# Mutating a nanobody against Ahniella lumazine synthase

Target, 6,7-dimethyl-8-ribityllumazine synthase from Ahniella: MTQLDPDLDTESLQVAIIASRFNAGVVDRLIQGAVKTLIDQGLAPQGIALMRVPGAWELPLLAKRLADSGAFDGIIALGCVVRGETAHFDVIVNESGRGLMQVSLESGVPISNGVLACESEAQAIARAGGELGNKGEEAATALLELIGVVEAVETTFDMLELNDGPNSGLDIDEVMDAMEDMRQALEAQERKKKAR

Starting nanobody: QVQLQESGGGLVQPGGSLRLSCAASGSNISDSSLGWYRQAPGKQREPVAISFDEGVTYYAEPVKGRFTISRDNAQNKVYLQMNSLKPEDTAVYYCWLNDFLTGEDSWGQGTQVTVSS

Folding the sequences together gives this model.
Amino acid sequence: MTQLDPDLDTESLQVAIIASRFNAGVVDRLIQGAVKTLIDQGLAPQGIALMRVPGAWELPLLAKRLADSGAFDGIIALGCVVRGETAHFDVIVNESGRGLMQVSLESGVPISNGVLACESEAQAIARAGGELGNKGEEAATALLELIGVVEAVETTFDMLELNDGPNSGLDIDEVMDAMEDMRQALEAQERKKKAR
Amino acid sequence: QVQLQESGGGLVQPGGSLRLSCAASGSNISDSSLGWYRQAPGKQREPVAISFDEGVTYYAEPVKGRFTISRDNAQNKVYLQMNSLKPEDTAVYYCWLNDFLTGEDSWGQGTQVTVSS
């Protein structure tokens, strides 16, 4: 099969949801959306771990410990920061996002960022199951798509290594075919997002 | 090391109610996901209701609005209130606990629920 397998084996995935307690009314709605999305996509409920930290500032350290554990295929970070609730809004938002990205790149573990950074509580509620959808659902969907793409890329490279048994060199035609298959799968995913 | 003991199963008429209880020992449930699975004859064990923590729950679609999961972290117990029971709810109900730090599942022995006229 030369294209991405749309049947990612979600029943065996282990996913951590890490979530801030601050703005719990909003964040609990994000978690519900993420959990529903994961289970609707076929994760077993026992494959979902939920852990809480005080606020978005604490998310990167927990993400690092979970990513380094080797126990999880992916991490969903959820939180809510509203401007005016802290004098340090920009610092918290920027450094939590930077920390989560750094953990993901360093560990190779997919991490989706569902931390809301909003100008008002009304704006946050709108994105936590209101008129603008649920960021927790979006974060869970993005995570599963990323896991699938990364697995497809890794599977393709493993196939190339097997085909290079006695000939230990890259076959450019095979690499280009794999890259084209990956590009087409990413474009199909983007069309689904735009058609929402 | 974690031990789960269920109670509250039995025979009930359609439309009736039962409340299942599960006592956990060997672990503090406040750090765990826990809940209920069921297995009807000839079927795979399936999730029914899961409490991921005190604020976040999952319900399987066939039981939404009829079943309510709750936990008592102080007493290390989880409950399943089952209302408006249907013959399709007939199954062995298992208490389940997952320690997210170790990834280990623990299962109770199961309690029979039979909904029959």
């Amino acid at each position: 099969m030369t294209q991405l397998d749309p049947d990612l084996d979600t029943e065996s995935l282990q996913v951590a949801i890490i979530a801030s307690r601050f703005n719990a009314g909003v964040v609990d709605r994000l978690i519900q959306g993420a959990v529903k999305t994961l289970i609707d996509q076929g994760l077993a409920p026992q494959g979902i771990a939920l852990m809480r930290v005080p606020g978005a500032w604490e998310l990167p350290l927990l993400a690092k410990r979970l990513a380094d554990s080797g126990a999880f295929d992916g991490i969903i970070a959820l939180g809510c920061v509203v401007r005016g609730e802290t004098a340090h809004f920009d610092v918290i938002v920027n450094e939590s996002g930077r920390g989560l990205m750094q953990v993901s790149l360093e560990s190779g573990v997919p991490i989706s960022n569902g931390v809301l950074a909003c100008e008002s509580e009304a704006q946050a509620i709108a994105r936590a199951g209101g008129e603008l959808g649920n960021k927790g659902e979006e974060a869970a969907t993005a995570l599963l798509e990323l896991i699938g793409v990364v697995e497809a890329v890794e599977t393709t490279f493993d196939m190339l290594e097997l085909n290079d048994g006695p000939n230990s060199g890259l076959d450019i035609d095979e690499v280009m075919d794999a890259m084209e298959d990956m590009r087409q799968a990413l474009e199909a995913q983007e069309r689904k997002k735009k058609a929402r | 090391q974690v031990q789960l003991q269920e109670s509250g199963g039995g025979l009930v008429q359609p439309g009736g109610s039962l409340r299942l209880s599960c006592a956990a020992s060997g672990s503090n449930i406040s750090d765990s996901s826990l809940g209920w699975y069921r297995q009807a004859p000839g079927k795979q064990r399936e999730p029914v209701a899961i409490s991921f923590d005190e604020g976040v729950t999952y319900y399987a679609e066939p039981v939404k609005g009829r079943f309510t999961i709750s936990r008592d972290n102080a007493q290390n117990k989880v409950y399943l209130q089952m209302n408006s029971l249907k013959p399709e709810d007939t199954a062995v109900y298992y208490c389940w606990l997952n320690d997210f730090l170790t990834g280990e599942d623990s299962w109770g022995q199961g309690t029979q629920v039979t909904v029959s006229s």

The target site combined helical residues (Asp28, Ile31, Gln32, Val35, Ile39, Pro45, Gln46) with a strand running from Ile48 to Arg52. The nanobody met it through CDR2, CDR3 and framework residues Tyr37 and Pro47. Numbering is sequential along each chain, with no antibody scheme.

All structures and outcomes here came from model predictions, not experiments. Each candidate was made from, and compared with, the current lead: the best design up to that point.

## 1. N98H

N98H: predicted binding improved over the starting design. In CDR3, Asn98 had only grazed target Gln46. Histidine rested against that residue and hydrogen-bonded to its backbone, which plausibly explains the gain. This candidate became the current lead.

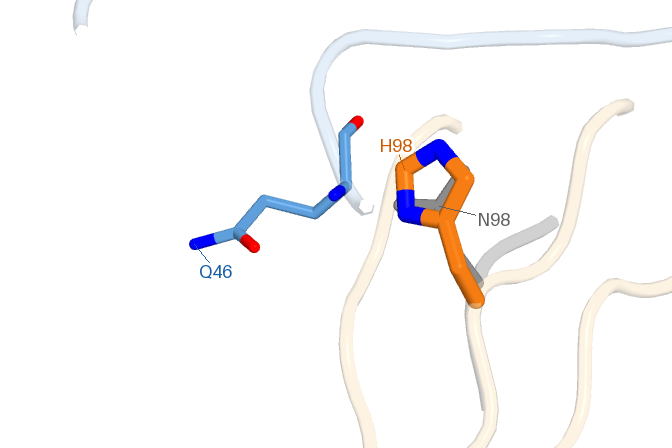
N98H beside target Gln46, with the old side chain gray, the new one orange and target residues blue. These views use one predicted model apiece and draw its polar contacts as dashes; the text goes by what most predictions agree on, which may be fewer bonds.

## 2. D53Y

With D53Y, predicted binding went down sharply. Asp53 in CDR2 had touched target Leu50 and formed a salt bridge with target Arg52. Tyrosine kept only the Leu50 contact. The missing charge may have contributed, as may the bulk of the ring. Asp53 stayed.

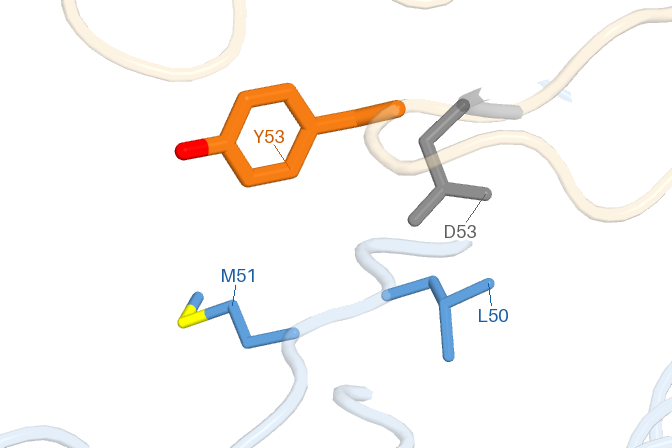
D53Y near target Leu50 and Met51, with the old binder laid onto the new pose.

## 3. I50P

The I50P candidate was expected to bind about as tightly as the current lead. Either side chain at this CDR2 position leaned on target Pro45. Binder Phe52 picked up target Ile39 and Pro45, and binder Tyr58 reached target Lys36, but His98 lost its hydrogen bond. These shifts may have cancelled out, and Ile50 was retained.

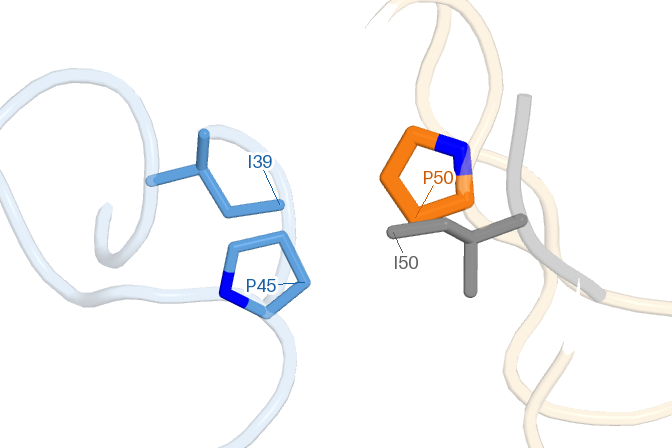
I50P with target Ile39 and Pro45.

## 4. F52R and G55D

When F52R and G55D were introduced into CDR2, predicted binding weakened greatly. Phe52 had covered target Val35 and Ile48, while Gly55 had skimmed target Asp28, Gln32 and Arg52. The candidate could not be placed reliably, so its contacts are unknown. A charge on a greasy patch, or an acid near target Asp28, could have been responsible. Neither mutation was tested alone, and both were dropped.

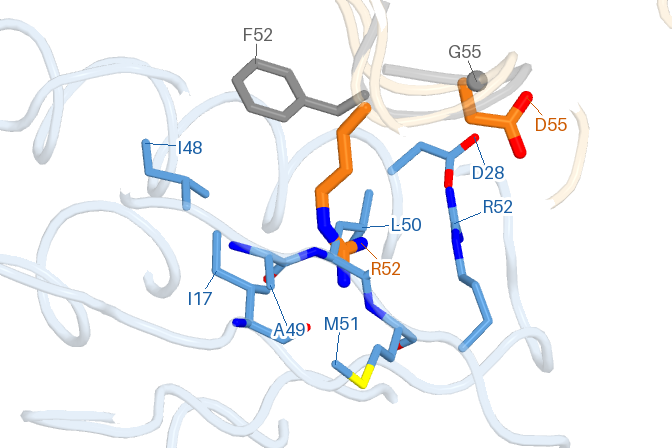
F52R and G55D laid onto the earlier design's pose, near target Asp28 and the Ile48 to Arg52 strand.

## 5. I50T and D53G

I50T with D53G: modelled binding held steady. Threonine preserved the contact with target Pro45. Glycine gave up the salt bridge and only brushed target Leu50, while binder Glu54 came against target Arg52 and binder Tyr37 against target Gln46.

The bridge thus looked dispensable in this combination, suggesting that charge loss alone did not explain D53Y. The current lead was unchanged.

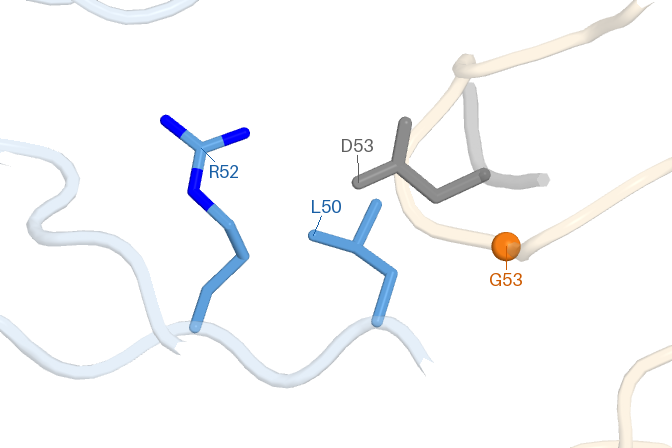
D53G with target Leu50 and Arg52.

## 6. Y58D

Under Y58D, predicted binding stayed put. Aspartate touched target Ile39 as the CDR2 tyrosine had, so the ring seemed unnecessary. Binder Tyr37 lost its hydrogen bond to target Gln46, and binder Lys64 came near the similarly charged target Lys36, without an evident net cost. Tyr58 remained.

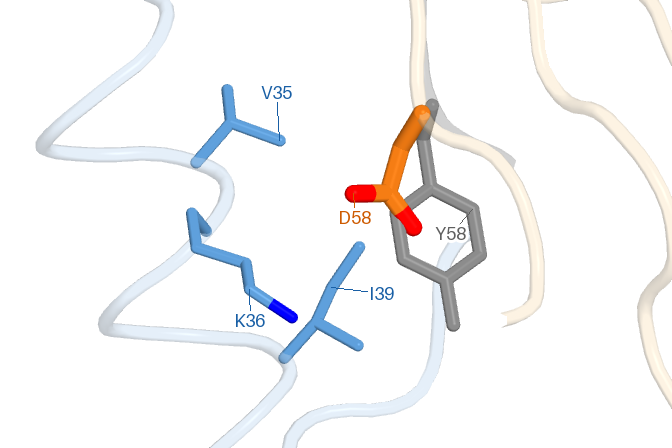
Y58D with target Val35, Lys36 and Ile39.

## 7. Y58R

Y58R was expected to bind more weakly than the current lead. Arginine kept the target Ile39 contact, reached target Lys36 and formed a salt bridge with target Asp40. Tyr37's hydrogen bond disappeared, but that had also happened with Y58D. Repulsion from Lys36 is one possible reason the extra bridge did not pay off. The mutation was discarded.

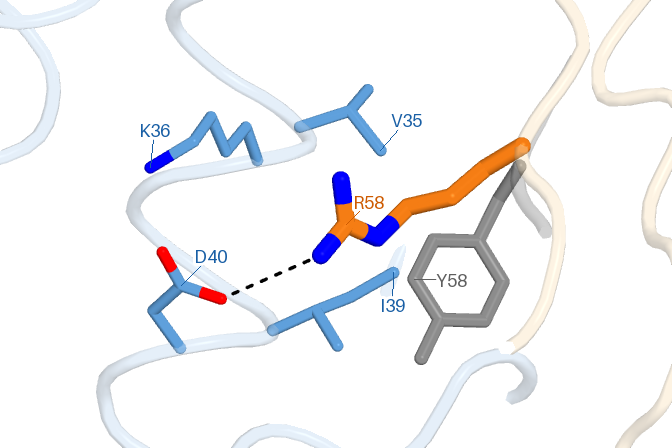
Y58R with target Val35, Lys36, Ile39 and Asp40.

## 8. V56Q

Putting V56Q into CDR2 weakened predicted binding by a large margin. Glutamine touched target Ile31 and Leu50, just as valine had. The likely problem was chemical: an amide between hydrophobic side chains gives up water without finding replacement hydrogen bonds. Val56 was kept.

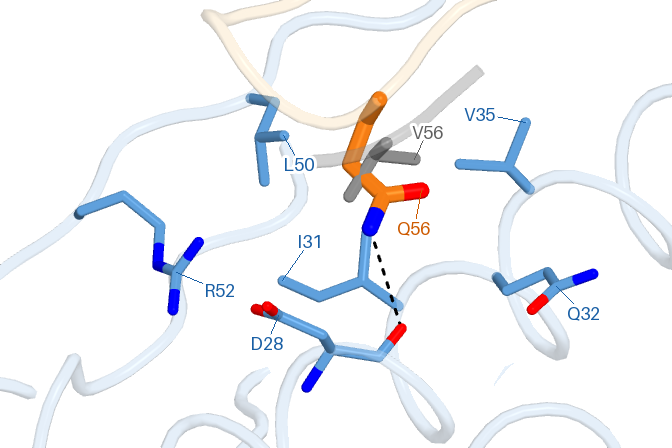
V56Q among target Asp28, Ile31, Gln32, Val35, Leu50 and Arg52.

## 9. H98Q

H98Q: computed binding deteriorated versus the current lead. Glutamine matched both of histidine's interactions with target Gln46, but neighboring binder Trp96 lost touch with target Pro45. The rigid ring may have organized this part of CDR3 better than either asparagine or glutamine. His98 stayed.

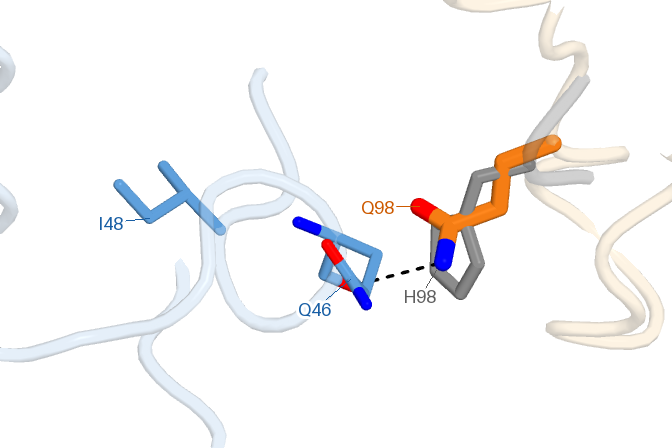
H98Q with target Gln46 and Ile48.

## 10. V56T

With V56T, predicted binding went down. Threonine held on to target Ile31 but lost target Leu50, although binder Phe52 gained a contact with target Pro45. Threonine is roughly valine's shape with a hydroxyl replacing a methyl, so polarity again looked unwelcome here. The current lead kept valine.

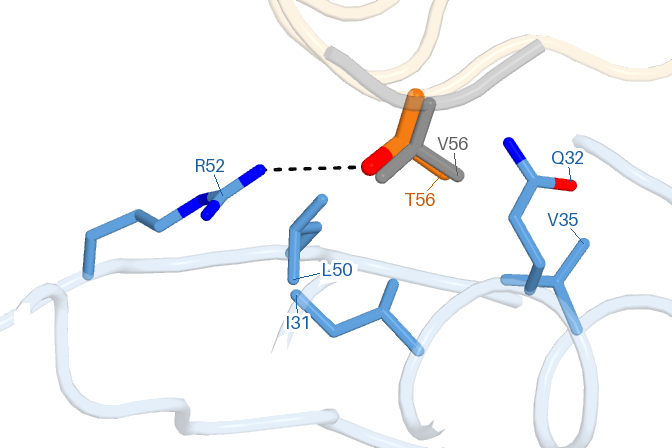
V56T among target Ile31, Gln32, Val35, Leu50 and Arg52.

## 11. D53E and F100Y

The candidate carrying D53E and F100Y was expected to bind more tightly. Glu53 preserved the target Leu50 contact and Arg52 salt bridge, though it approached the negative target Asp28. In CDR3, Tyr100 lay against target Ala49 and Leu50, like phenylalanine before it. Binder Phe52 gained target Ile39, while binder Val56 lost target Leu50.

These contacts did not clearly explain the gain, and neither mutation can be credited individually. Both entered the current lead.

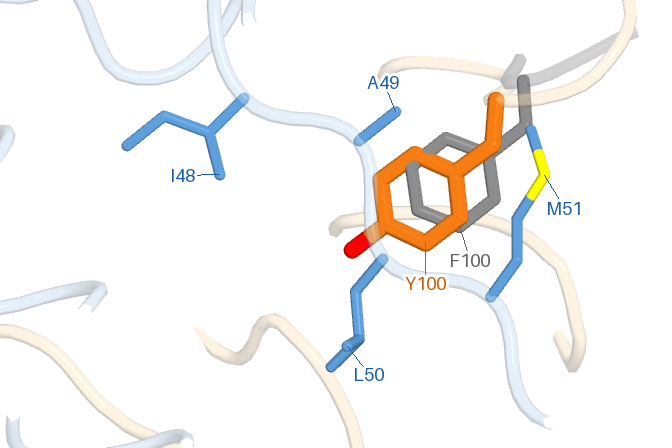
F100Y along target Ile48, Ala49, Leu50 and Met51.

## 12. N28S

When N28S was introduced, predicted binding stayed about the same. Neither asparagine nor serine at this CDR1 position made lasting contact with the target, which fits the neutral result. Asn28 was retained.

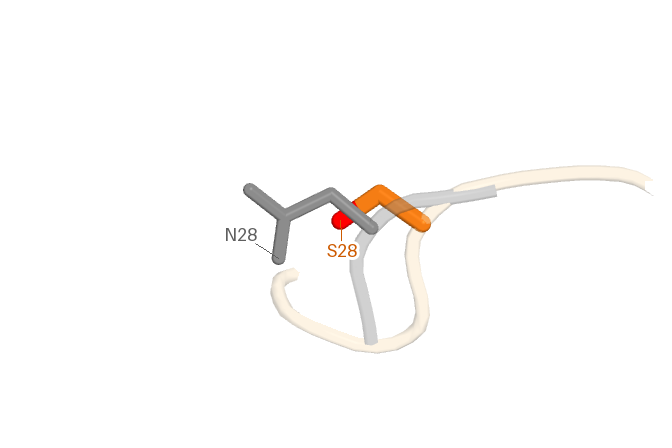
N28S, with no target residue close enough to be drawn.

## 13. T57S and Y58V

T57S with Y58V: modelled binding was essentially unchanged. CDR2 position 57 hydrogen-bonded to target Gln32 through its own backbone, which serine did equally well, and valine took over tyrosine's contact with target Ile39. Binder Val56 gained target Val35 as binder Phe52 lost Ile39. Neither mutation was carried forward.

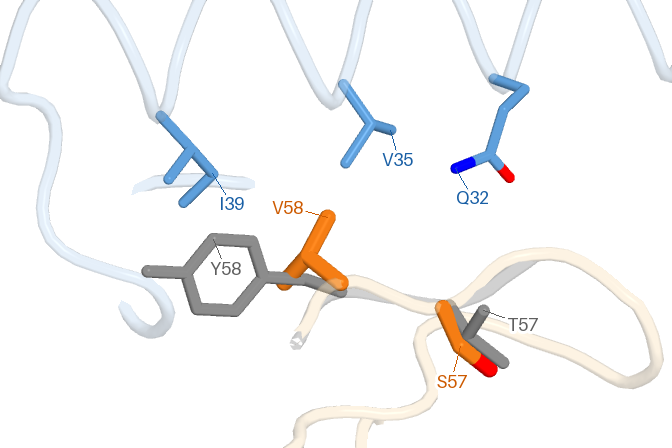
T57S and Y58V with target Gln32, Val35 and Ile39.

## 14. V56I

With V56I, predicted binding went up. In the current lead, valine's only steady contact had been target Ile31. Isoleucine also reached target Asp28 and Leu50. Its extra carbon probably filled the space more fully while staying nonpolar, unlike glutamine or threonine. This became the current lead.

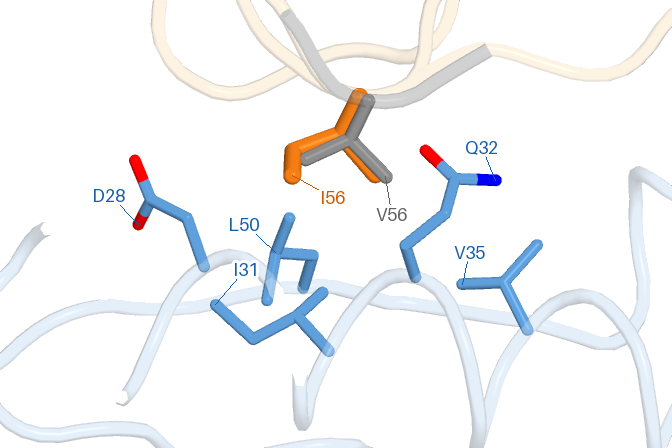
V56I among target Asp28, Ile31, Gln32, Val35 and Leu50.

## 15. E54P

E54P was expected to bind about as well as the current lead. Neither glutamate nor proline at this CDR2 position engaged the target consistently. Binder Phe52 lost its contact with target Pro45 at no apparent cost. Glu54 stayed.

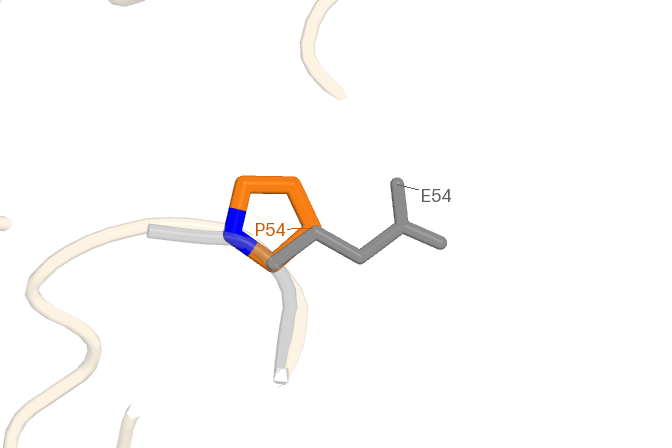
E54P, with no target residue near enough to be drawn.

## The resulting design and what the target wants

Candidate 14 was the overall best, combining N98H, D53E, F100Y and V56I. It was predicted to bind far better than the start, with a confidently modelled interface.

Final sequence: QVQLQESGGGLVQPGGSLRLSCAASGSNISDSSLGWYRQAPGKQREPVAISFEEGITYYAEPVKGRFTISRDNAQNKVYLQMNSLKPEDTAVYYCWLHDYLTGEDSWGQGTQVTVSS

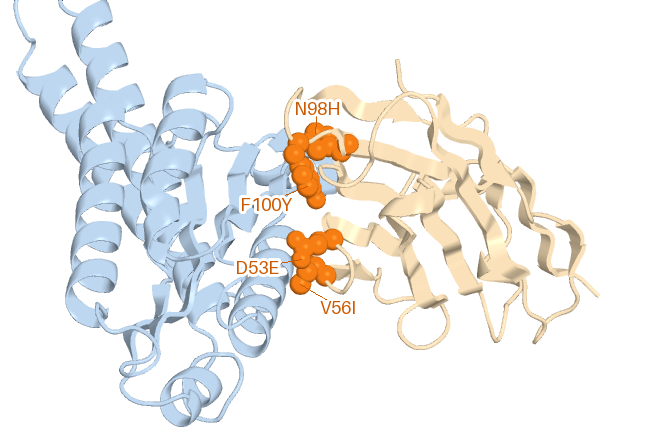
The final complex, with the target pale blue, the binder pale orange and side chains that differ from the start as orange spheres.

The predictions favored a hydrophobic center in CDR2. Binder position 56 did best with isoleucine against target Ile31 and Leu50, and binder Phe52 covered target Val35, Ile39, Pro45 and Ile48. In CDR3, they favored histidine at 98, bonded to the target's Gln46 backbone, with binder Trp96 and Tyr37 also engaging that residue.

Along the target strand, the preferred pair was binder Glu53, bridging to target Arg52, and binder Tyr100 over target Ala49 and Leu50. Binder positions 28, 50, 54 and 57 tolerated the substitutions tried, and 58 accepted smaller residues.

The predictions argued against polar side chains at binder position 56, tyrosine at 53, arginine at 58, an amide at 98, and the F52R and G55D combination.